# Refining a minibinder against UPF0234 protein A3I63_09460

The binder covered a mostly helical surface of UPF0234 protein A3I63_09460, from unclassified Betaproteobacteria, where two phenylalanines lay among charged and polar side chains.

Target sequence: MPSFDIVSQVNAQEVRNAVEQANKEIQNRFDFKGSDARIEQAELVLSVFGDDEFKLGQVLDVLRARLTKRSVDVRCLEQGAIEKISGDKVKRAVTVRTGVPQDRGKQIQKLLKDAKLKVSASIQGDAVRVAGAKKDDLQAAMQLVRKNVTDLPLQMINFRD

Starting binder, 63 residues: MFESPEQYVAYMRRLAEAGNRLAARAAAGDPEGRREYERFLRKYGPEYLQARRDYAEFLRRQQ

Backbone model:
């Protein structure tokens, strides 16, 4: 039976590269001179630092721009709360999310069922498998999902017959 | 120092927008927003006032 998978994947090497480029820009910009502004990376958790909330926002803008240049869809980012650290400086954890969350997988299942498309959708770990007898039905399912689920990056992969 | 007039304009717009958001939170009665606004003004006050004037003029010219 024809099928494909809906996933939310992130290229981890491109994230590392974007963080490196962002930190180089921060070290060279006049408006960050003398500040503790930086990004520290542990796996897919990016800790963003600034001397105040304004500078933190500037670091975040640099990060998003560098990620975008590397074709990383910044909708994968989840920002945590701003935390005060020593010297009245601030930090914020920014998590690079991967995988389709369970609640979003259920949303996709309901969306396809309510549209009465002749497809089935099953949650497969952090992905959603969509299967149907006709490729036209699969194409309609893809378009419906792309149009209605816009708050995280989705990719359609593993097309099978 | 900024490398171009465009960098300076972009920075001043970001500064005005940040200060305006904090002012709005303070006016809405958000105690944390008010404290943040006071900290912001101590550090960026004169620069923010200039940026706010330039940003208001920029918005008028877009209309």
């Amino acid at each position: 039976m024809p099928s494909f998978d809906i996933v939310s994947q992130v290229n981890a090497q491109e994230v590392r590269n974007a963080v490196e480029q962002a930190n180089k820009e921060i070290q060279n910009r006049f408006d960050f001179k003398g500040s503790d502004a930086r990004i520290e990376q542990a796996e897919l958790v990016l800790s963003v630092f600034g001397d105040d909330e304004f500078k933190l926002g500037q670091v975040l803008d640099v990060l998003r721009a560098r990620l975008t240049k590397r074709s990383v869809d910044v909708r994968c980012l989840e920002q945590g709360a701003i935390e005060k650290i020593s010297g009245d400086k601030v930090k914020r954890a920014v998590t690079v999310r991967t995988g389709v969350p369970q609640d979003r997988g259920k949303q996709i299942q309901k969306l396809l069922k309510d549209a009465k498309l002749k497809v089935s959708a099953s949650i497969q770990g952090d992905a959603v498998r969509v299967a149907g007898a006709k490729k036209d039905d699969l194409q309609a399912a893809m378009q419906l999902v792309r149009k209605n689920v816009t708050d995280l990056p989705l990719q359609m992969i593993n097309f099978r017959d | 120092m900024f490398e171009s007039p465009e960098q300076y304009v972009a920075y001043m717009r970001r500064l005005a927008e940040a200060g305006n958001r904090l002012a709005a939170r303070a006016a809405a009665g958000d105690p944390e927003g008010r404290r943040e606004y006071e900290r912001f003004l101590r550090k960026y006050g004169p620069e923010y006032l200039q940026a706010r004037r330039d940003y208001a003029e920029f918005l008028r010219r877009q209309q």

From the binder's first helix, Tyr11, Leu15 and Ala18 rested against target Phe54, while Arg14 hydrogen-bonded to target Gln58. From its second helix, Phe40 and Tyr44 also met Phe54, and Lys43 and Tyr44 engaged target Asp52. Binder Met1 lay against target Phe30.

All structures and binding effects described here were computed, not measured. Each step began from the working design, the best binder up to that point.

## Step 1: R14Y and A18E

With R14Y and A18E, predicted binding went down sharply. No reliable pose emerged. Both first-helix positions had contacted the target, so losing the arginine's bond to target Gln58 or placing a charge beside target Phe54 could have been responsible.

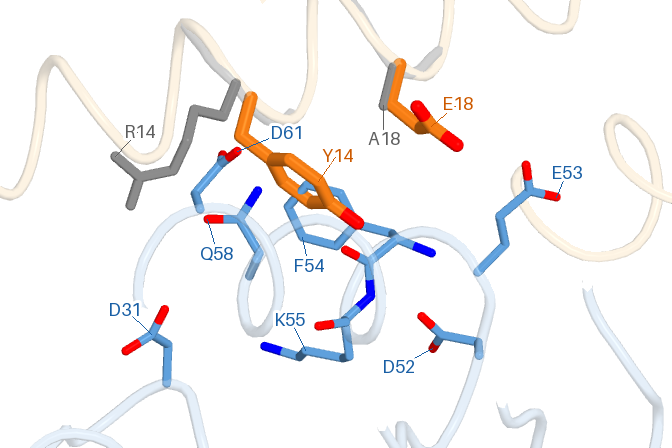
R14Y and A18E are overlaid on the earlier pose near target Phe54 and Gln58, with old side chains gray, new ones orange and target residues blue. Here and below, any dashes link polar atoms that lie close in one sampled model; only those that persist from model to model count as bonds in the text.

## Step 2: E36A

The E36A variant was predicted to bind about as strongly as the working design. In the second helix, Glu36 had sat near the similarly charged target Glu53, which alanine only grazed. Removing that possible repulsion brought no evident benefit, and the substitution was not kept.

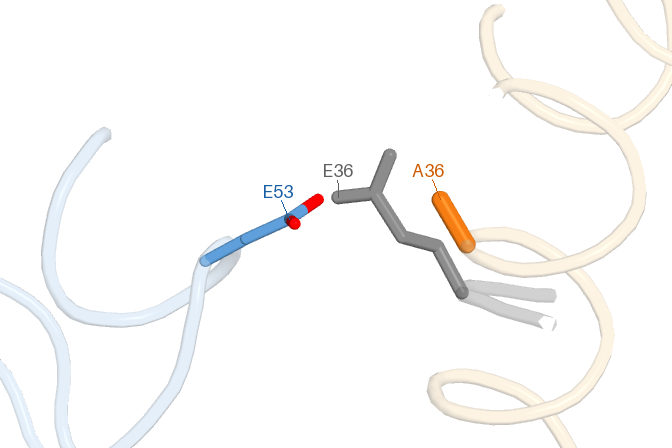
E36A is shown beside target Glu53.

## Step 3: R25V and F40N

Together, R25V and F40N produced much weaker modelled binding. The binder could not be placed with confidence. Its Arg25 had scarcely reached target Glu53, whereas Phe40 had pressed against target Phe54. Trading that ring for a small polar amide seemed the likelier cause, though neither substitution was tried alone.

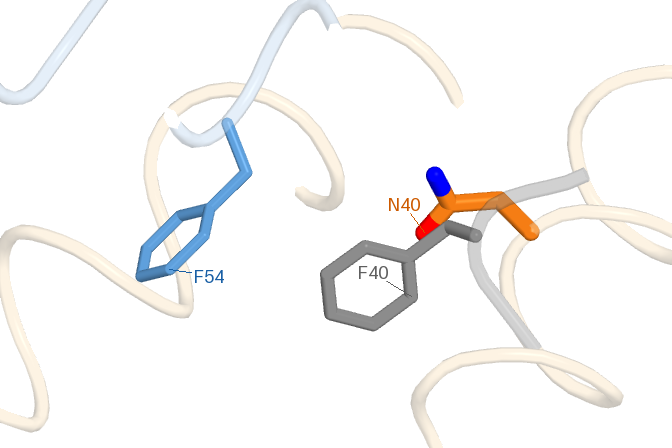
F40N is overlaid on the earlier pose beside target Phe54.

## Step 4: A51L

For A51L, predicted affinity was higher than the working design's. Ala51, in the second helix, had made no lasting target contact, while leucine just brushed target Phe30. Binder Tyr11 also gained packing against Phe30 and a hydrogen bond to target Lys55, so the larger hydrophobic side chain may have helped partly indirectly. A51L was carried forward.

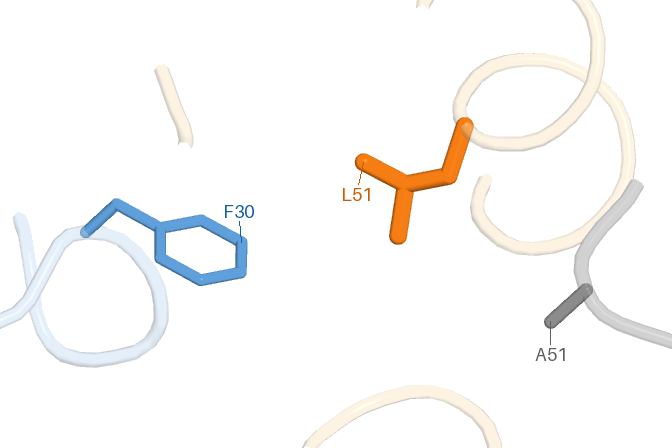
A51L is shown near target Phe30, with the old binder overlaid on the new pose.

## Step 5: L15V and K43P

Introducing L15V and K43P greatly lowered the computed affinity. The pose became uncertain. Valine has less reach than the leucine that had met target Phe54. Proline cannot replace the lysine's salt bridge to target Asp52 and tends to disrupt helices, so either substitution could have hurt.

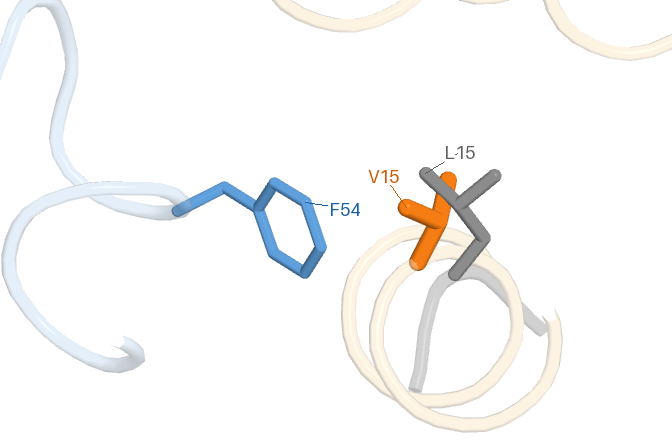
L15V is overlaid on the earlier pose beside target Phe54.

## Step 6: Y11D and E36Q

Predicted binding went down with Y11D and E36Q. The binder adopted a different pose, in which neither new residue held a target contact. Tyr11 had touched target Phe30, Asp31 and Phe54 and bonded to Lys55. Since binder position 36 had tolerated alanine, the missing tyrosine was the more plausible cause.

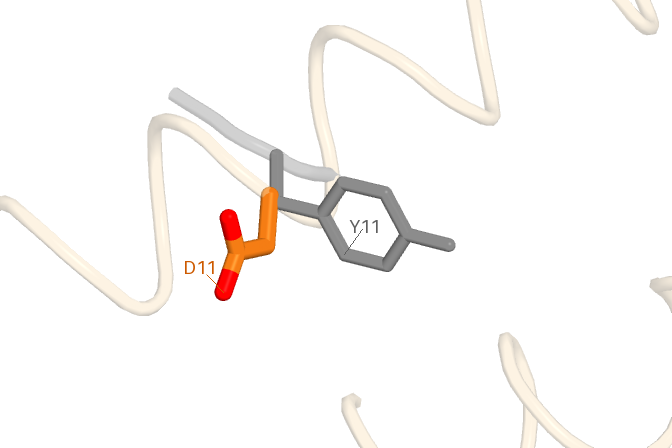
Y11D is shown with the old binder overlaid on the new pose and no target residue close enough to draw.

## Step 7: Y11W and R14D

The variant carrying Y11W and R14D was predicted to bind far less strongly than the working design. Trp11 still met target Asp31 and Phe54 but lacked the bond to Lys55. Arg14 had formed a salt bridge with target Asp31 in the working design, whereas Asp14 put a negative charge near target Asp61. The pose shifted, and binder Phe40 left Phe54. The charge reversal may have contributed, but its effect could not be separated from the tryptophan's.

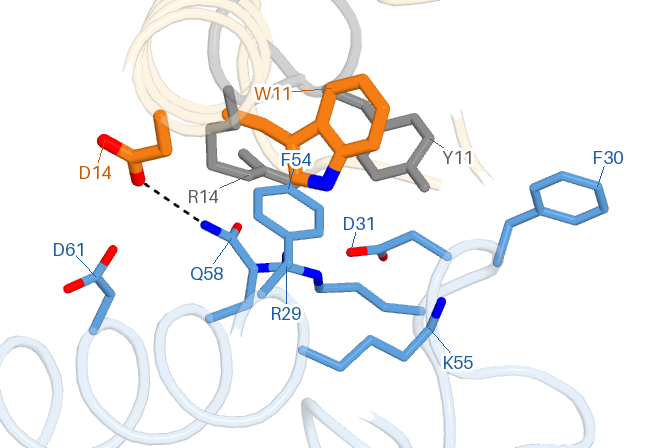
Y11W and R14D are shown among target Asp31, Phe54, Gln58 and Asp61.

## Step 8: L15F

L15F produced much weaker predicted binding. Leu15 had rested on target Phe54, but the binder now sat differently, with Phe15 only skimming target Phe30. The larger ring perhaps did not fit the packing around it in this design.

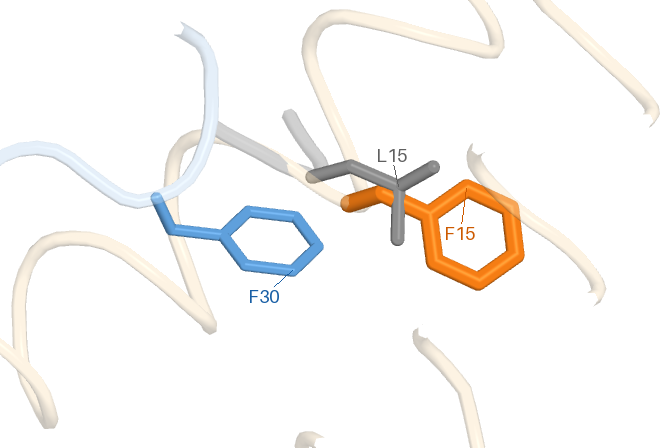
L15F is shown near target Phe30, with the old binder overlaid on the new pose.

## Step 9: L15F and G19F

For L15F paired with G19F, computed affinity was higher than the working design's. Phe15 now lay against target Phe54, while Phe19, one helical turn away, had no persistent target contact, like the glycine before it. In the shifted pose, binder Phe2 met target Arg29 and binder Gln7 bonded to target Glu25. Binder Tyr11 exchanged target Phe30, Phe54 and Lys55 for Gln58.

Comparison with step 8 showed that G19F made the difference when Phe15 was present, possibly by steadying the helix or changing the binder's internal packing. A substitution that is costly alone can thus belong to a useful pair. Both were carried forward.

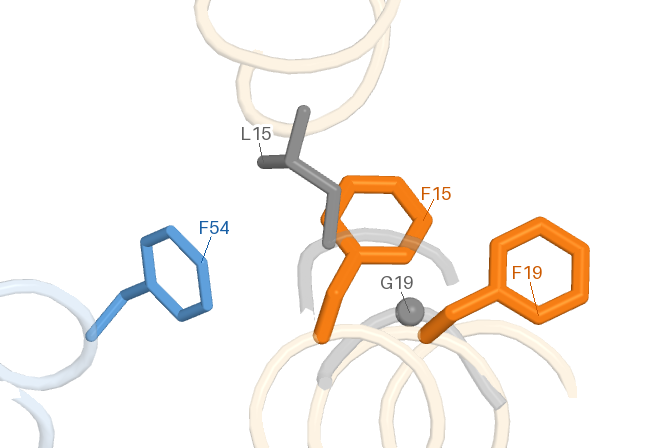
L15F and G19F are shown with target Phe54.

## Step 10: M1Y and R14Y

Introducing M1Y and R14Y lowered the predicted affinity steeply. At the binder's N-terminus, Met1 no longer held a target contact, and Tyr1 only grazed target Phe30. Tyr14 preserved packing against target Phe54 and Gly57 but lost the salt bridge that Arg14 now made with target Asp61. This hinted that packing could not replace the positive charge.

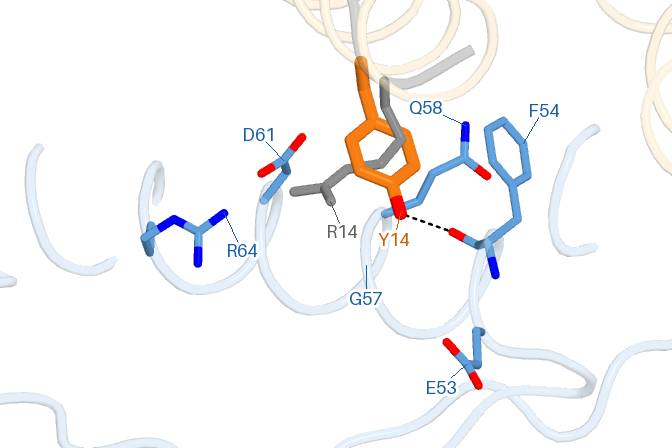
R14Y is shown near target Phe54, Gly57, Gln58 and Asp61.

## Step 11: Y44N

With Y44N, modelled binding went down. Asn44 retained the hydrogen bond to target Asp52 and contact with Phe54, but lost the tyrosine's packing against target Asp52 and Lys55. Neighboring binder Lys43 also lost its salt bridge. New salt bridges elsewhere did not compensate, suggesting that the broad ring mattered beyond its hydrogen bond.

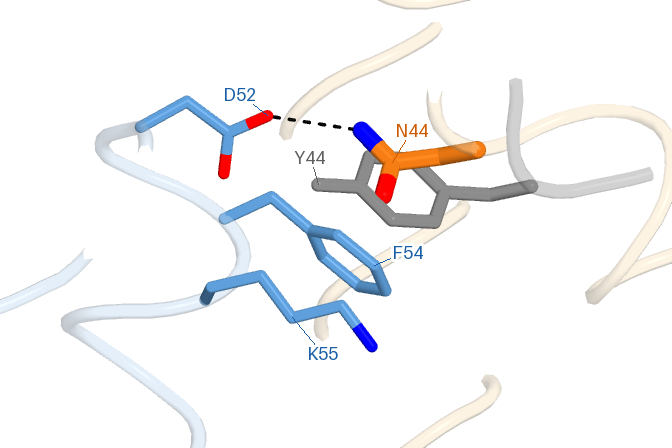
Y44N is shown with target Asp52, Phe54 and Lys55.

## Step 12: R14N and K43A

The variant with R14N and K43A was predicted to bind far more weakly than the working design. It had no dependable pose. The substitutions removed the positive partners of target Asp61 and Asp52 respectively, so one or both salt bridges were probably important.

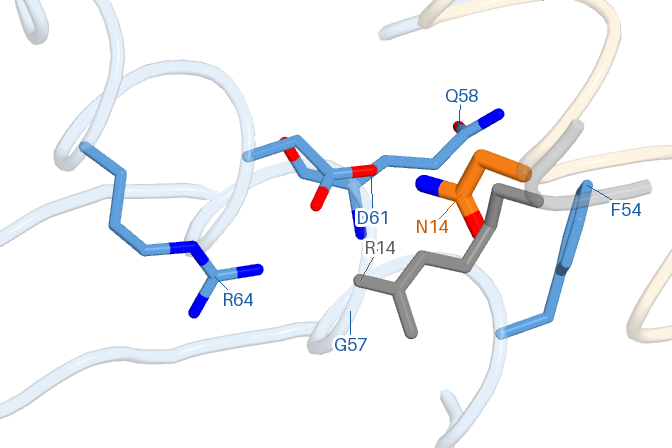
R14N is overlaid on the earlier pose near target Phe54, Asp61 and Arg64.

## Step 13: Q7K and F40W

Q7K and F40W produced much weaker computed binding. The complex could not be modelled reliably, leaving the cause open. Lysine might have seemed a good partner for target Glu25, to which Gln7 had bonded, but its geometry differs, and tryptophan may have been too bulky where Phe40 had met target Phe54.

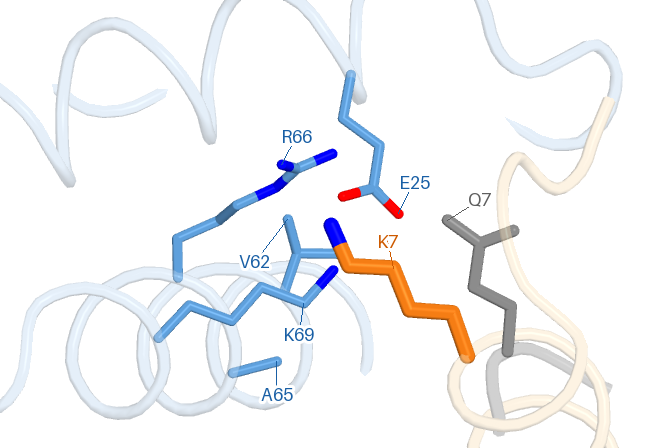
Q7K is overlaid on the earlier pose near target Glu25, Arg66 and Lys69.

## Step 14: R13Y

For R13Y, predicted affinity exceeded that of the working design. In the first helix, Arg13 had formed a salt bridge with target Asp61, while tyrosine made no stable target contact. Binder Glu47 gained packing against target Phe30, and binder Arg14 lost its bond to the backbone of target Gly57. These contacts did not readily explain the improvement. R13Y was carried forward.

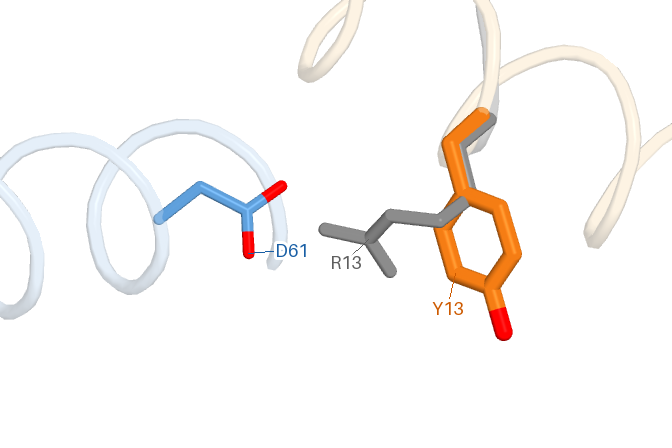
R13Y is shown beside target Asp61.

## Step 15: Q50R

Introducing Q50R lowered the expected affinity. Both side chains at this second-helix position lay against target Phe30. However, binder Phe2 lost contact with target Phe30 and Asp31, and binder Glu47 left Phe30. Although binder Leu51 gained contact with Asp31, the longer, charged arginine seemed to unsettle this patch.

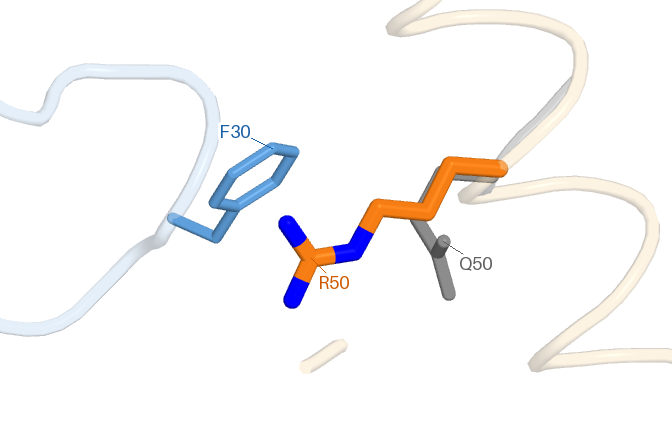
Q50R is shown beside target Phe30.

## Step 16: F2K

With F2K, predicted binding fell sharply. In the binder's N-terminal loop, Phe2 had lain across target Arg29, Phe30 and Asp31, and lysine held none of these contacts. Binder Met1 picked up Arg29 but apparently could not replace the flat aromatic surface. Binder Glu3 also drew near the like charge of target Glu25.

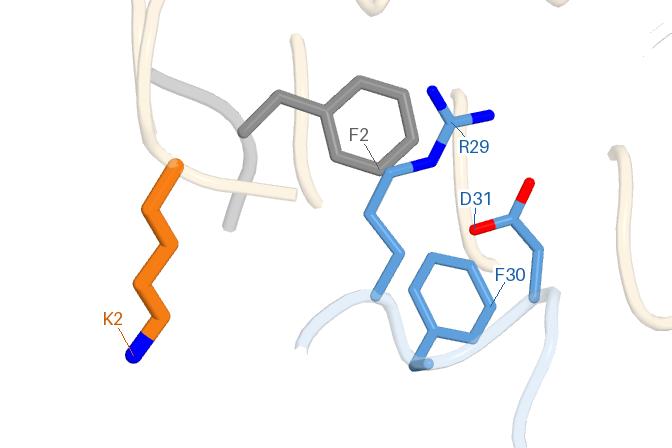
F2K is shown with target Arg29, Phe30 and Asp31.

## Step 17: L22K and P46G

The variant with L22K and P46G was predicted to bind about as strongly as the working design. Neither position, one in each helix, engaged the target consistently before or after, which fitted the neutral result. The pair was not kept.

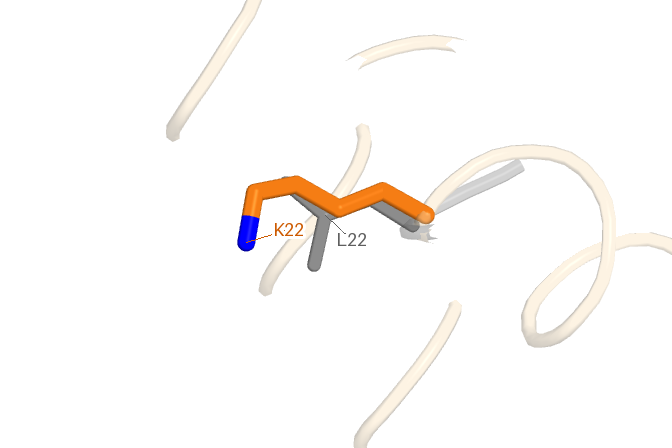
L22K is shown with no target residue close enough to draw.

## Step 18: Q7N and Y11F

Q7N and Y11F produced far weaker predicted binding. No trustworthy pose remained, although both substitutions were conservative. Asparagine may have been too short to reach target Glu25, and phenylalanine lacked the hydroxyl of a tyrosine that had sat against polar target Asp31 and Gln58. Either change could have mattered.

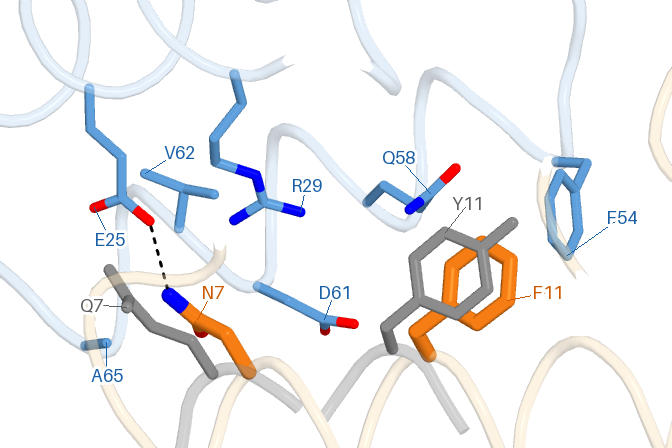
Y11F and Q7N are shown near target Glu25, Arg29, Phe54 and Gln58.

## The final design and what this target wanted

The best design came from step 14 and combined R13Y, L15F, G19F and A51L. It was predicted to bind far better than the starting binder, with a confidently modelled interface.

Final sequence: MFESPEQYVAYMYRFAEAFNRLAARAAAGDPEGRREYERFLRKYGPEYLQLRRDYAEFLRRQQ

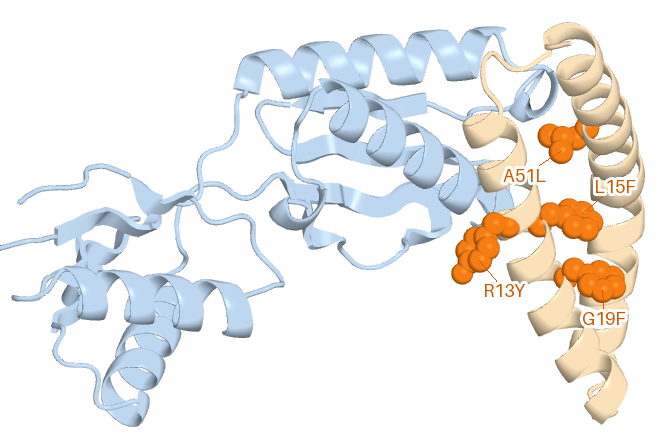
The final complex is shown with the target pale blue, the binder pale orange and side chains that differ from the start as orange spheres.

The predictions favored hydrophobic cover for both target phenylalanines. Binder Phe15, Ala18, Phe40 and Tyr44 surrounded target Phe54, with Phe15 favored only alongside Phe19. Binder Phe2, Glu47, Gln50 and Leu51 covered target Phe30. Single substitutions supported aromatic rings at binder positions 2 and 44, glutamine over arginine at 50, leucine over alanine at 51 and, for unclear reasons, tyrosine at 13.

Around that packing, the favored design matched polar partners: binder Arg14 with target Asp61, Lys43 and Tyr44 with target Asp52, Glu47 with target Lys55, Gln7 with target Glu25, and Tyr11 with target Asp31 and Gln58. Although the evidence came from paired substitutions, the predictions argued against removing the positive charges at binder positions 14 and 43, altering Gln7 or Tyr11, or replacing the hydrophobic side chains around target Phe54 with polar ones.